# Reshaping a nanobody against a bacterial DUF192 domain-containing protein

The starting design was a nanobody that sat against its target, a bacterial DUF192 domain-containing protein, using both its CDR loops and part of its framework. Every structure and every effect on binding described here was computed by a prediction model, not measured.

Target sequence: MAWLTREGQVLASAEVAQTRAERRRGLLGRSDLEGVFVLKAKSLHTVGMKFAIDVAFCNAEGTVLRVLTVAPNRVTLPVLAAKSAIEAPAGAFRLWGVVPGDRLEVR

Starting nanobody: DVQLVESGGGLVQPGGSLRLSCAASGFTISGTIMGWFRQAPGKEREFIGSINANDGDAFYAVSEKGRFTISRDNSKNTLYLQMNSLRPEDTAVYYCAALVSSSSRFRLYWGQGTLVTVSS

Computed backbone of the complex, before any changes:
Amino acid sequence: MAWLTREGQVLASAEVAQTRAERRRGLLGRSDLEGVFVLKAKSLHTVGMKFAIDVAFCNAEGTVLRVLTVAPNRVTLPVLAAKSAIEAPAGAFRLWGVVPGDRLEVR
Amino acid sequence: DVQLVESGGGLVQPGGSLRLSCAASGFTISGTIMGWFRQAPGKEREFIGSINANDGDAFYAVSEKGRFTISRDNSKNTLYLQMNSLRPEDTAVYYCAALVSSSSRFRLYWGQGTLVTVSS
């Protein structure tokens, strides 16, 4: 069990993809997301998903490079400097006020 | 059970005002991040603004330009959206949302929405 934090404050529980199979599957087959899902990626797709998500792409230091909402059955453009992607329920990053430049940590 | 129920929508003339309510049950809104979204027909759901869990300060999408105000009444467990100077392009279903924590997890909850129609 990991945690997504910002400036020491916990935003959500975090599930970190640990295997190649977990990274490949992502959120496919799920009907919702409780917390955030974290994986190493520069881009994402939502092909076959049943719900929209929010995504934050972060560099190696955890600095947010881009935040977007992705509808089902879409593919994002690569974020070249990204080392990770953090997936959340659609609307969550907006409600948290997470913007590019924020520093996020997964602990 | 967590539930969010929006109310106060309806038909209003351009230039008018309307106050939406979101009655929350199953959790205490003090200490909970909440906000408002809207979805016009054929468009993606649009963020309006949210209220900070800690101090109750509101954060708004840039496009709102001060026409909308988010507030809460902790004694009534209710979130509000005051909308002024309404325009036909504000016509949409308005949704309340909450990030509710339980144990070691959180969930994002949505209300069913309340329709606002701005038309002469």

Residues are numbered sequentially along each chain, not by an antibody scheme. Binder residues I33, F37, F47, S50 and L99 gathered around L95, on a target helix. Further along CDR3, F106 lay against target A12, G35, P89 and W96, while R105 and R107 formed salt bridges to the acidic target loop carrying D32 and E34.

## I33Y

Binder I33, in CDR1, rested against target L95. For the I33Y mutant, the predicted strength of binding grew, and it became the incumbent, the design on which further swaps were made.

The tyrosine hydrogen-bonded to target R6 and reached L11 and W96. Elsewhere, binder N54 met target Q9 and binder F59 met target V99. A ring tipped with a hydroxyl probably suited this hydrophobic patch with its polar edge.

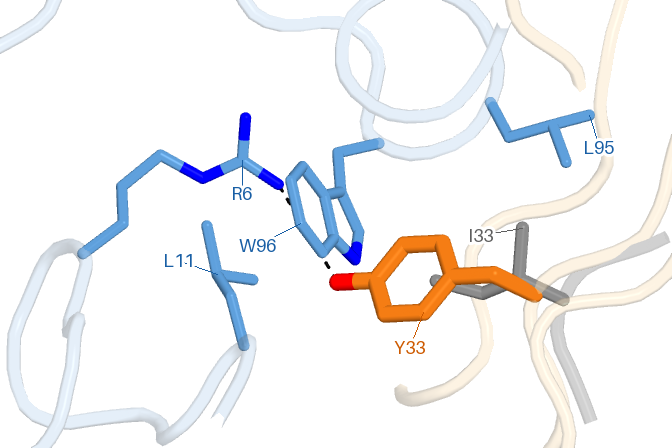
I33Y beside target R6, L11, L95 and W96, with the old side chain gray, the new one orange and target residues blue. The close-ups each come from a single predicted structure, whose polar contacts are dashed; the text goes by what most predictions agree on, which may be fewer bonds.

## L99F

In CDR3, L99 touched target A92, L95 and W96. In terms of predicted binding, L99F made the nanobody superior to the incumbent, and the swap was kept.

The phenylalanine lay against target A12, P89 and W96. Binder F106 gained target W3 and S13 and a backbone hydrogen bond with target G35, although some contacts went, including binder F37 with target L95. The larger ring may have better filled the space between the target's strand and helix.

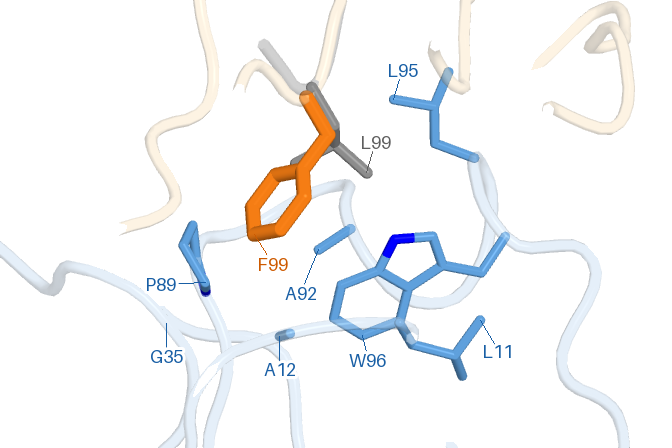
L99F among target A12, P89, A92, L95 and W96.

## F106Q

Binder F106 now leaned on target W3, A12 and S13, its backbone bonded to that of target G35. Computed affinity following F106Q turned out higher, making I33Y/L99F/F106Q the incumbent.

Glutamine gave up W3 but kept the other contacts, touched target E34 and added a hydrogen bond to the backbone of S13. An amide can pair with exposed backbone groups as a phenyl ring cannot, which plausibly explained the gain.

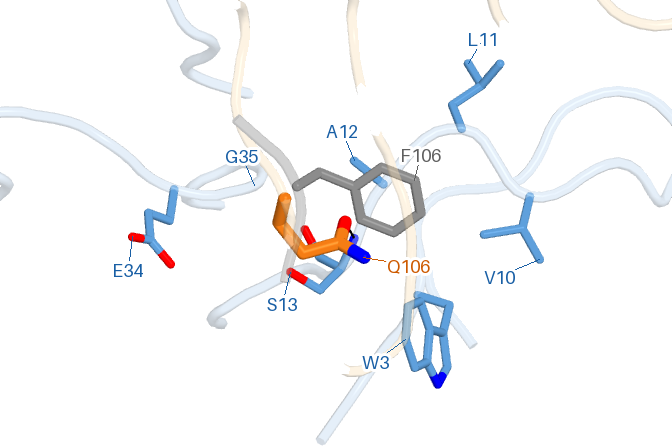
F106Q with target W3, A12, S13, E34 and G35.

## S50L

S50, in CDR2, touched target L95 and hydrogen-bonded to its backbone. What S50L did to modelled binding was reduce it sharply, so serine stayed.

The mutant could not be placed reliably on the target. Leucine removed the hydroxyl and added bulk close to the helix, and either change could have been responsible.

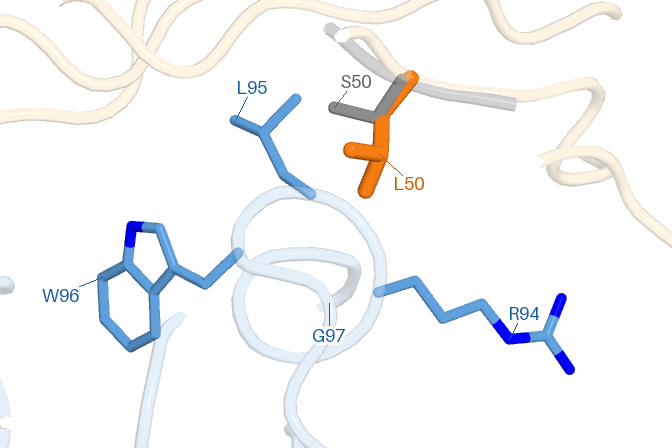
S50L near target R94, L95, W96 and G97.

## Q106L

Binder Q106 contacted target A12, S13 and E34, with hydrogen bonds to the backbones of S13 and G35. For binding to the target, Q106L was predicted to be strongly detrimental, and it was discarded.

Leucine touched target L11 and A12 and retained the G35 bond, but lost the bond to S13. Binder L108 also came away from target G91 and A92. As with phenylalanine, a purely nonpolar side chain seemed less suited to this site.

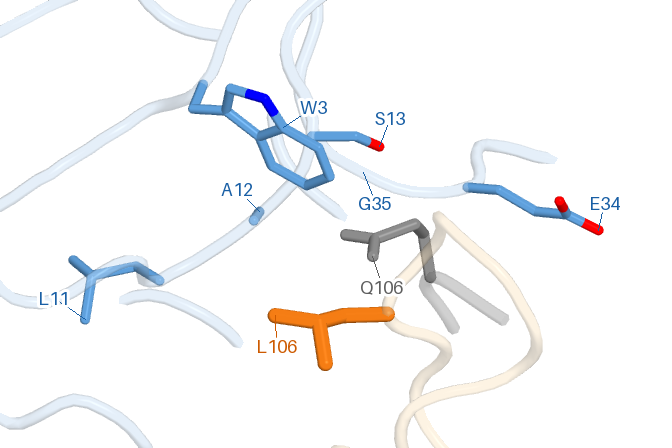
Q106L alongside target L11, A12, S13, E34 and G35.

## A98Y

A98, at the base of CDR3, only grazed target L95. With A98Y in place, predicted binding fell, and the incumbent stood.

Tyrosine made no more of L95 than alanine had. Binder F59 gained target V99, while binder Q106 lost its packing against target E34 and binder L108 lost target P89. The ring may have acted indirectly, by shifting CDR3.

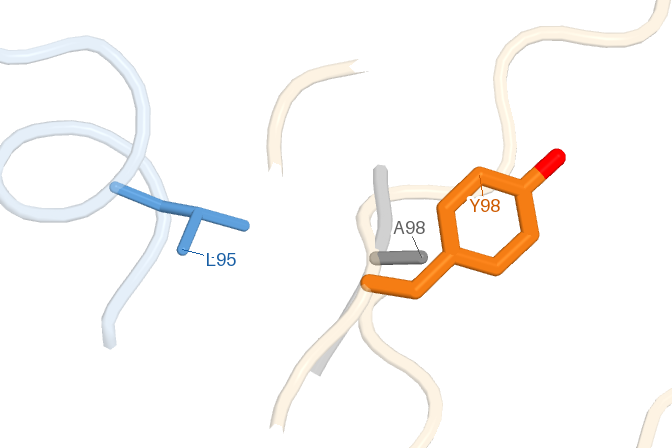
A98Y and target L95.

## F99N

Binder F99 sat against target A12 and W96. For the F99N mutant, the expected strength of binding shrank greatly, and phenylalanine was retained.

No dependable model of the complex emerged. A short polar amide was probably a poor substitute for a broad ring between hydrophobic residues.

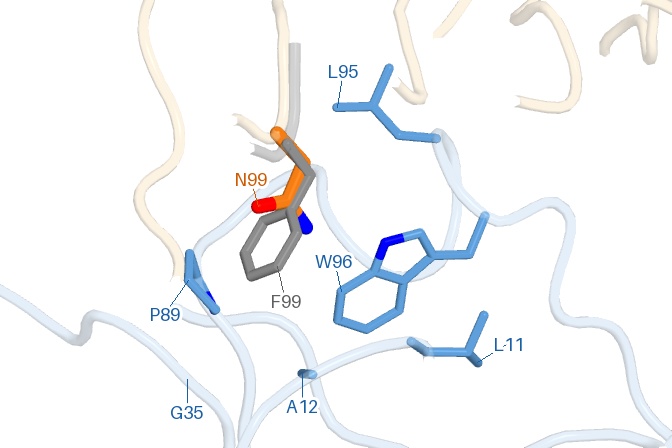
F99N amid target A12, P89, L95 and W96.

## F99W

This swap put tryptophan where binder F99 met target A12 and W96. In predicted binding, F99W left the nanobody about on par with the incumbent, which was not replaced.

Tryptophan kept both contacts, reached target G35 and P89, and hydrogen-bonded to the backbone of L11. The site apparently had room for a larger aromatic, but extra contacts brought no clear advantage.

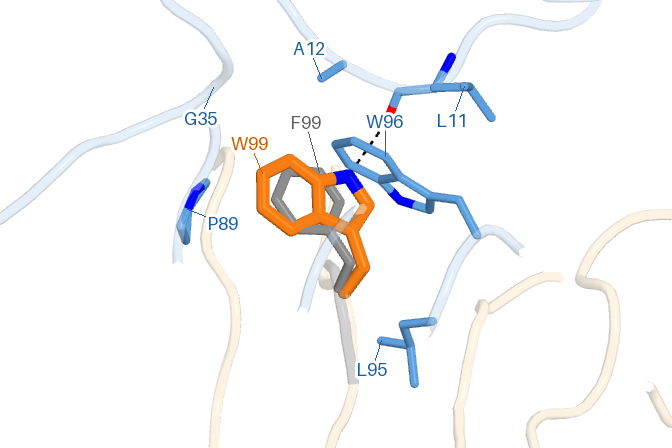
F99W with target L11, A12, G35, P89 and W96.

## A97M

A97, at the start of CDR3, had only marginal contact with target L95. Modelled affinity following A97M turned out far lower, and the swap was dropped.

The mutant had no well-defined position on the target, so contacts could not explain the loss. Methionine may have been too long for a tightly enclosed site.

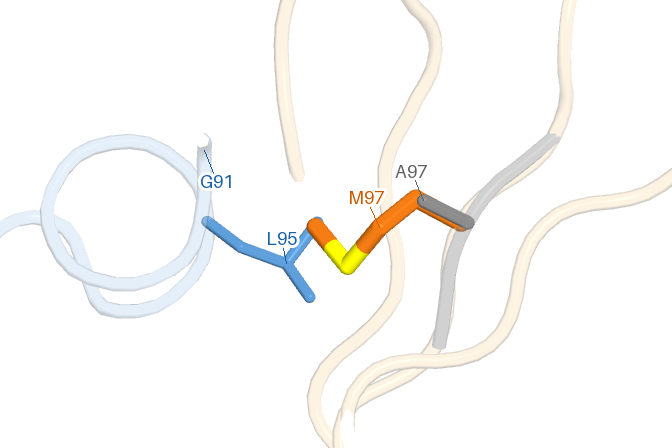
A97M laid onto the incumbent's pose, near target G91 and L95.

## G35S

The binder's own G35, in CDR1, just brushed target L95. Relative to the incumbent, the predicted effect of G35S was to weaken binding severely, and glycine remained.

The bound arrangement became uncertain. Since glycine has no side chain, it may have left space for L95 or for neighbouring binder residues.

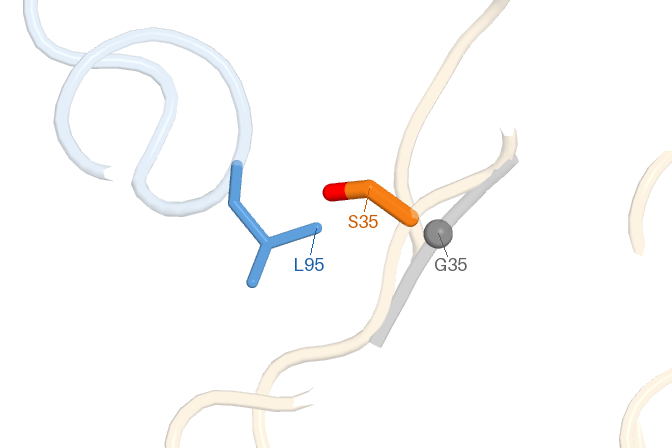
Binder G35S overlaid on the incumbent's pose, beside target L95.

## F99R

Arginine took the place of binder F99, the ring lying against target A12 and W96. For binding, F99R was computed to be highly detrimental, and it was not kept.

No trustworthy placement was found. Burying a charge among nonpolar residues is costly, and the similar result with asparagine suggested a need for hydrophobic surface here.

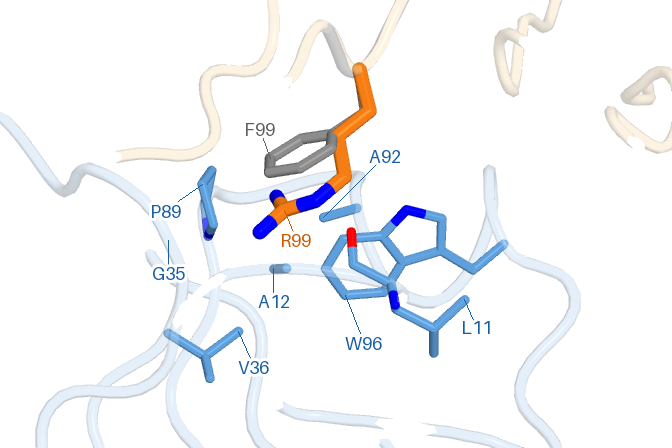
F99R superimposed on the incumbent's pose, among target A12, P89, A92 and W96.

## Q106Y

Tyrosine replaced binder Q106, which touched target A12, S13 and E34 and bonded to the S13 and G35 backbones. With Q106Y in place, predicted binding stayed roughly level, so glutamine was carried forward.

The ring covered target W3, L11, A12 and S13, keeping the G35 bond but not the one to S13. Wider packing may have compensated, and the hydroxyl may have suited the partly polar surroundings better than phenylalanine or leucine did.

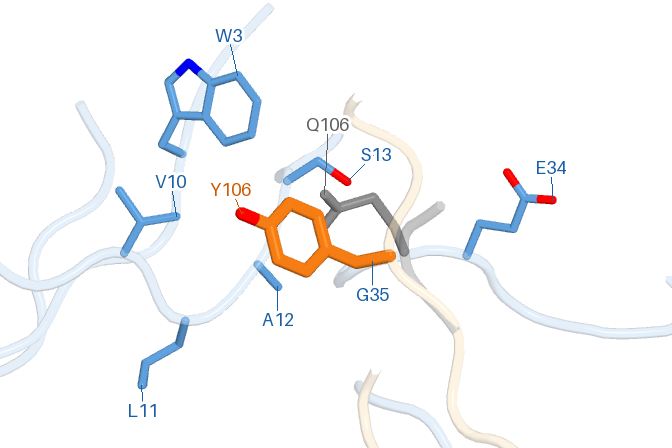
Q106Y against target W3, L11, A12, S13 and G35.

## G35A

This swap added a methyl group to binder G35, which scarcely reached target L95. For the G35A mutant, the computed strength of binding shrank steeply, and the incumbent held.

As with serine, the complex could not be modelled with confidence. Small polar and nonpolar side chains had both fared badly, pointing to a lack of room or a need for glycine's backbone freedom.

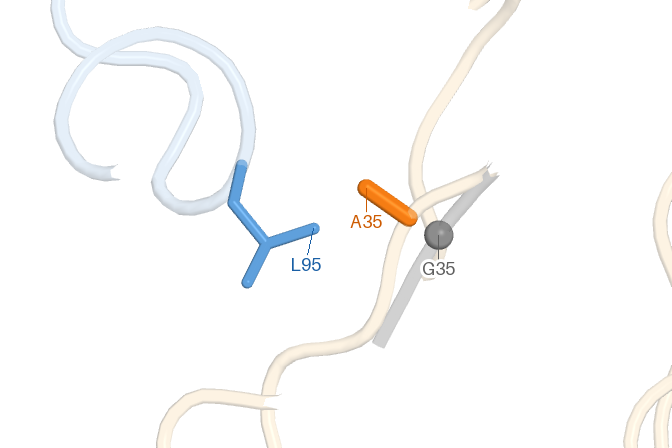
Binder G35A laid onto the incumbent's pose, with target L95.

## F59S

F59, in CDR2, lay over target G97. In terms of expected binding, F59S made the nanobody inferior to the incumbent, and it was set aside.

Serine found no lasting contact with the target. Binder Q106 also lost target E34, and binder L108 lost target A92. Glycine leaves its backbone open to a flat ring, and that contact probably helped steady the interface.

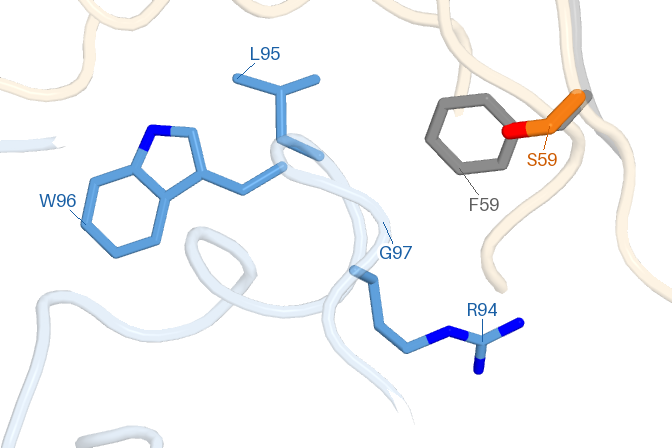
F59S near target R94, L95, W96 and G97.

## Y33R

Binder Y33 hydrogen-bonded to target R6 and pressed against L11, L95 and W96. Predicted affinity following Y33R turned out much lower, and tyrosine stayed.

Arginine still touched target L95 and W96, but it brought a positive charge close to R6, and binder N54 lost target Q9. Trading a hydrogen bond for repulsion likely contributed to the drop.

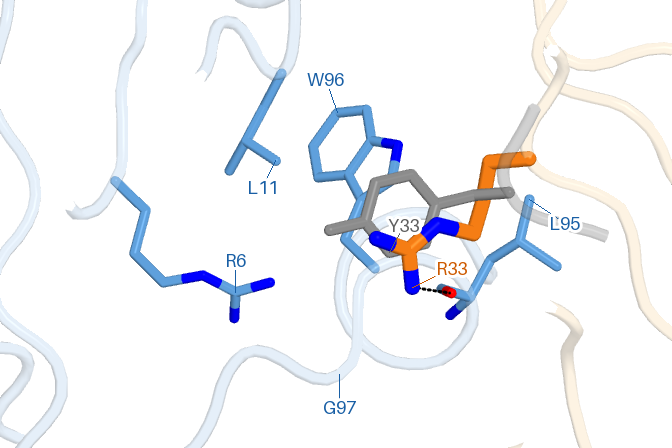
Y33R facing target R6, L11, L95 and W96.

## Y33L

Leucine replaced binder Y33, the partner of target R6, L11, L95 and W96. What Y33L did to modelled binding was reduce it drastically, and the swap was rejected.

The mutant settled into no convincing orientation. Like the original isoleucine, leucine offered R6 no hydrogen bond and had less reach than tyrosine, so hydrophobicity alone seemed insufficient.

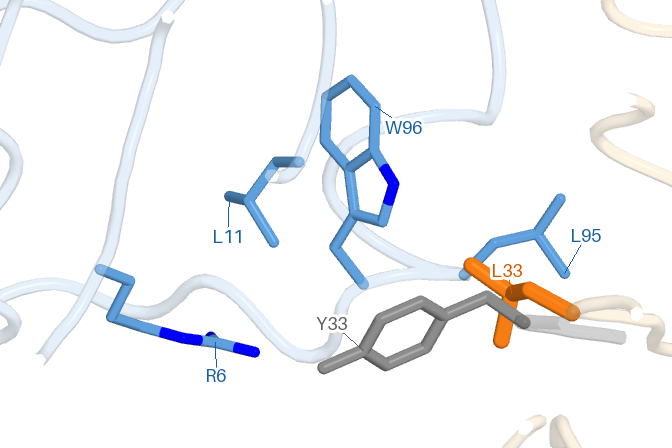
Y33L with target R6, L11, L95 and W96.

## A98I

Isoleucine went in for binder A98, which made only glancing contact with target L95. For binding to the target, A98I was predicted to be about neutral, and alanine was kept.

Contact with L95 remained slight, while binder R107 gained a salt bridge with target E34. The position appeared to accept moderate bulk more readily than a tyrosine ring.

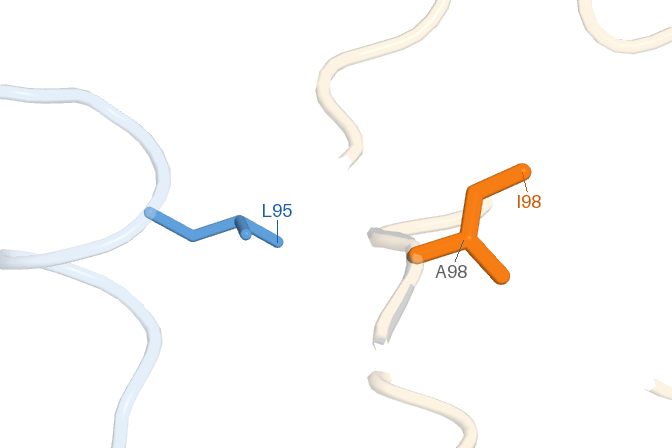
A98I beside target L95.

## Y33D

Aspartate was swapped in for binder Y33, which bonded to target R6 and covered L11, L95 and W96. With Y33D in place, computed binding fell, and the incumbent was unchanged.

Aspartate touched only target W96 and formed no salt bridge with R6, perhaps because it was too short. Its complementary charge may nevertheless have made the loss milder than with arginine or leucine.

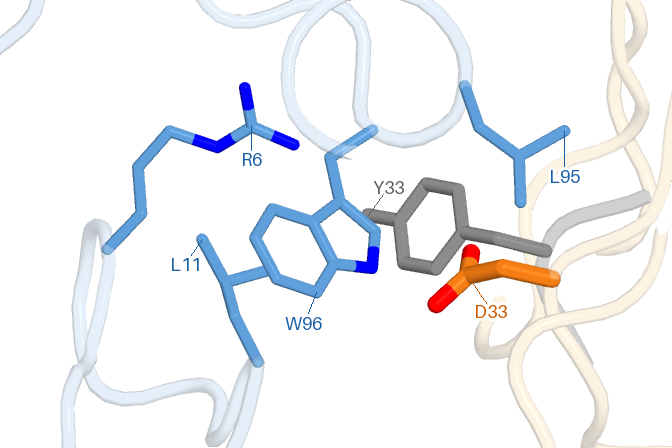
Y33D among target R6, L11, L95 and W96.

## I33Y/L99F/F106Q and what the target wanted

The best design overall was I33Y/L99F/F106Q. It was predicted to bind far better than the starting nanobody, with a confidently modelled interface.

Final nanobody: DVQLVESGGGLVQPGGSLRLSCAASGFTISGTYMGWFRQAPGKEREFIGSINANDGDAFYAVSEKGRFTISRDNSKNTLYLQMNSLRPEDTAVYYCAAFVSSSSRQRLYWGQGTLVTVSS

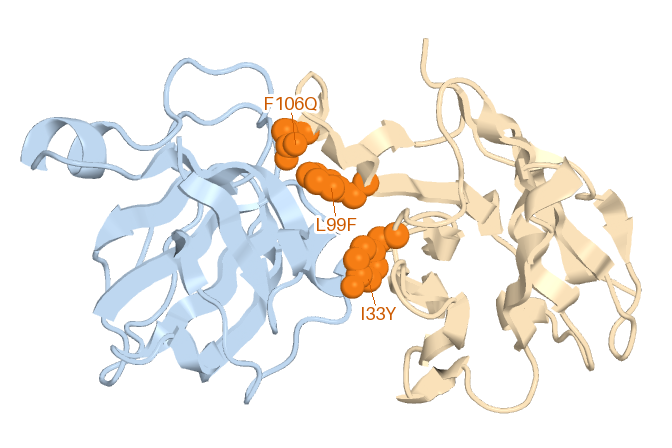
The whole final complex, with the target pale blue, the binder pale orange and the side chains changed by I33Y/L99F/F106Q as orange spheres.

The predictions favored aromatic rings around target W96. At binder position 33 that meant tyrosine, which spanned target L11, L95 and W96 while bonding to R6. At position 99 it meant phenylalanine or tryptophan, against target A12 and W96. Position 106 did best with a polar-tipped side chain, glutamine or tyrosine, along target A12 and S13.

They also favored keeping binder S50 bonded to the backbone of target L95, binder F59 over target G97, and binder G35 and A97 unenlarged. Binder F37, F47 and L108 supplied further packing and R107 paired with target D32, although none of these was varied.

The swaps to avoid, by the same predictions, were aliphatic or charged residues at binder position 33, asparagine or arginine at 99, leucine at 106, tyrosine at 98, and added bulk at 35, 50 or 97. Around target L95, a binder residue with little contact did not necessarily have room to grow.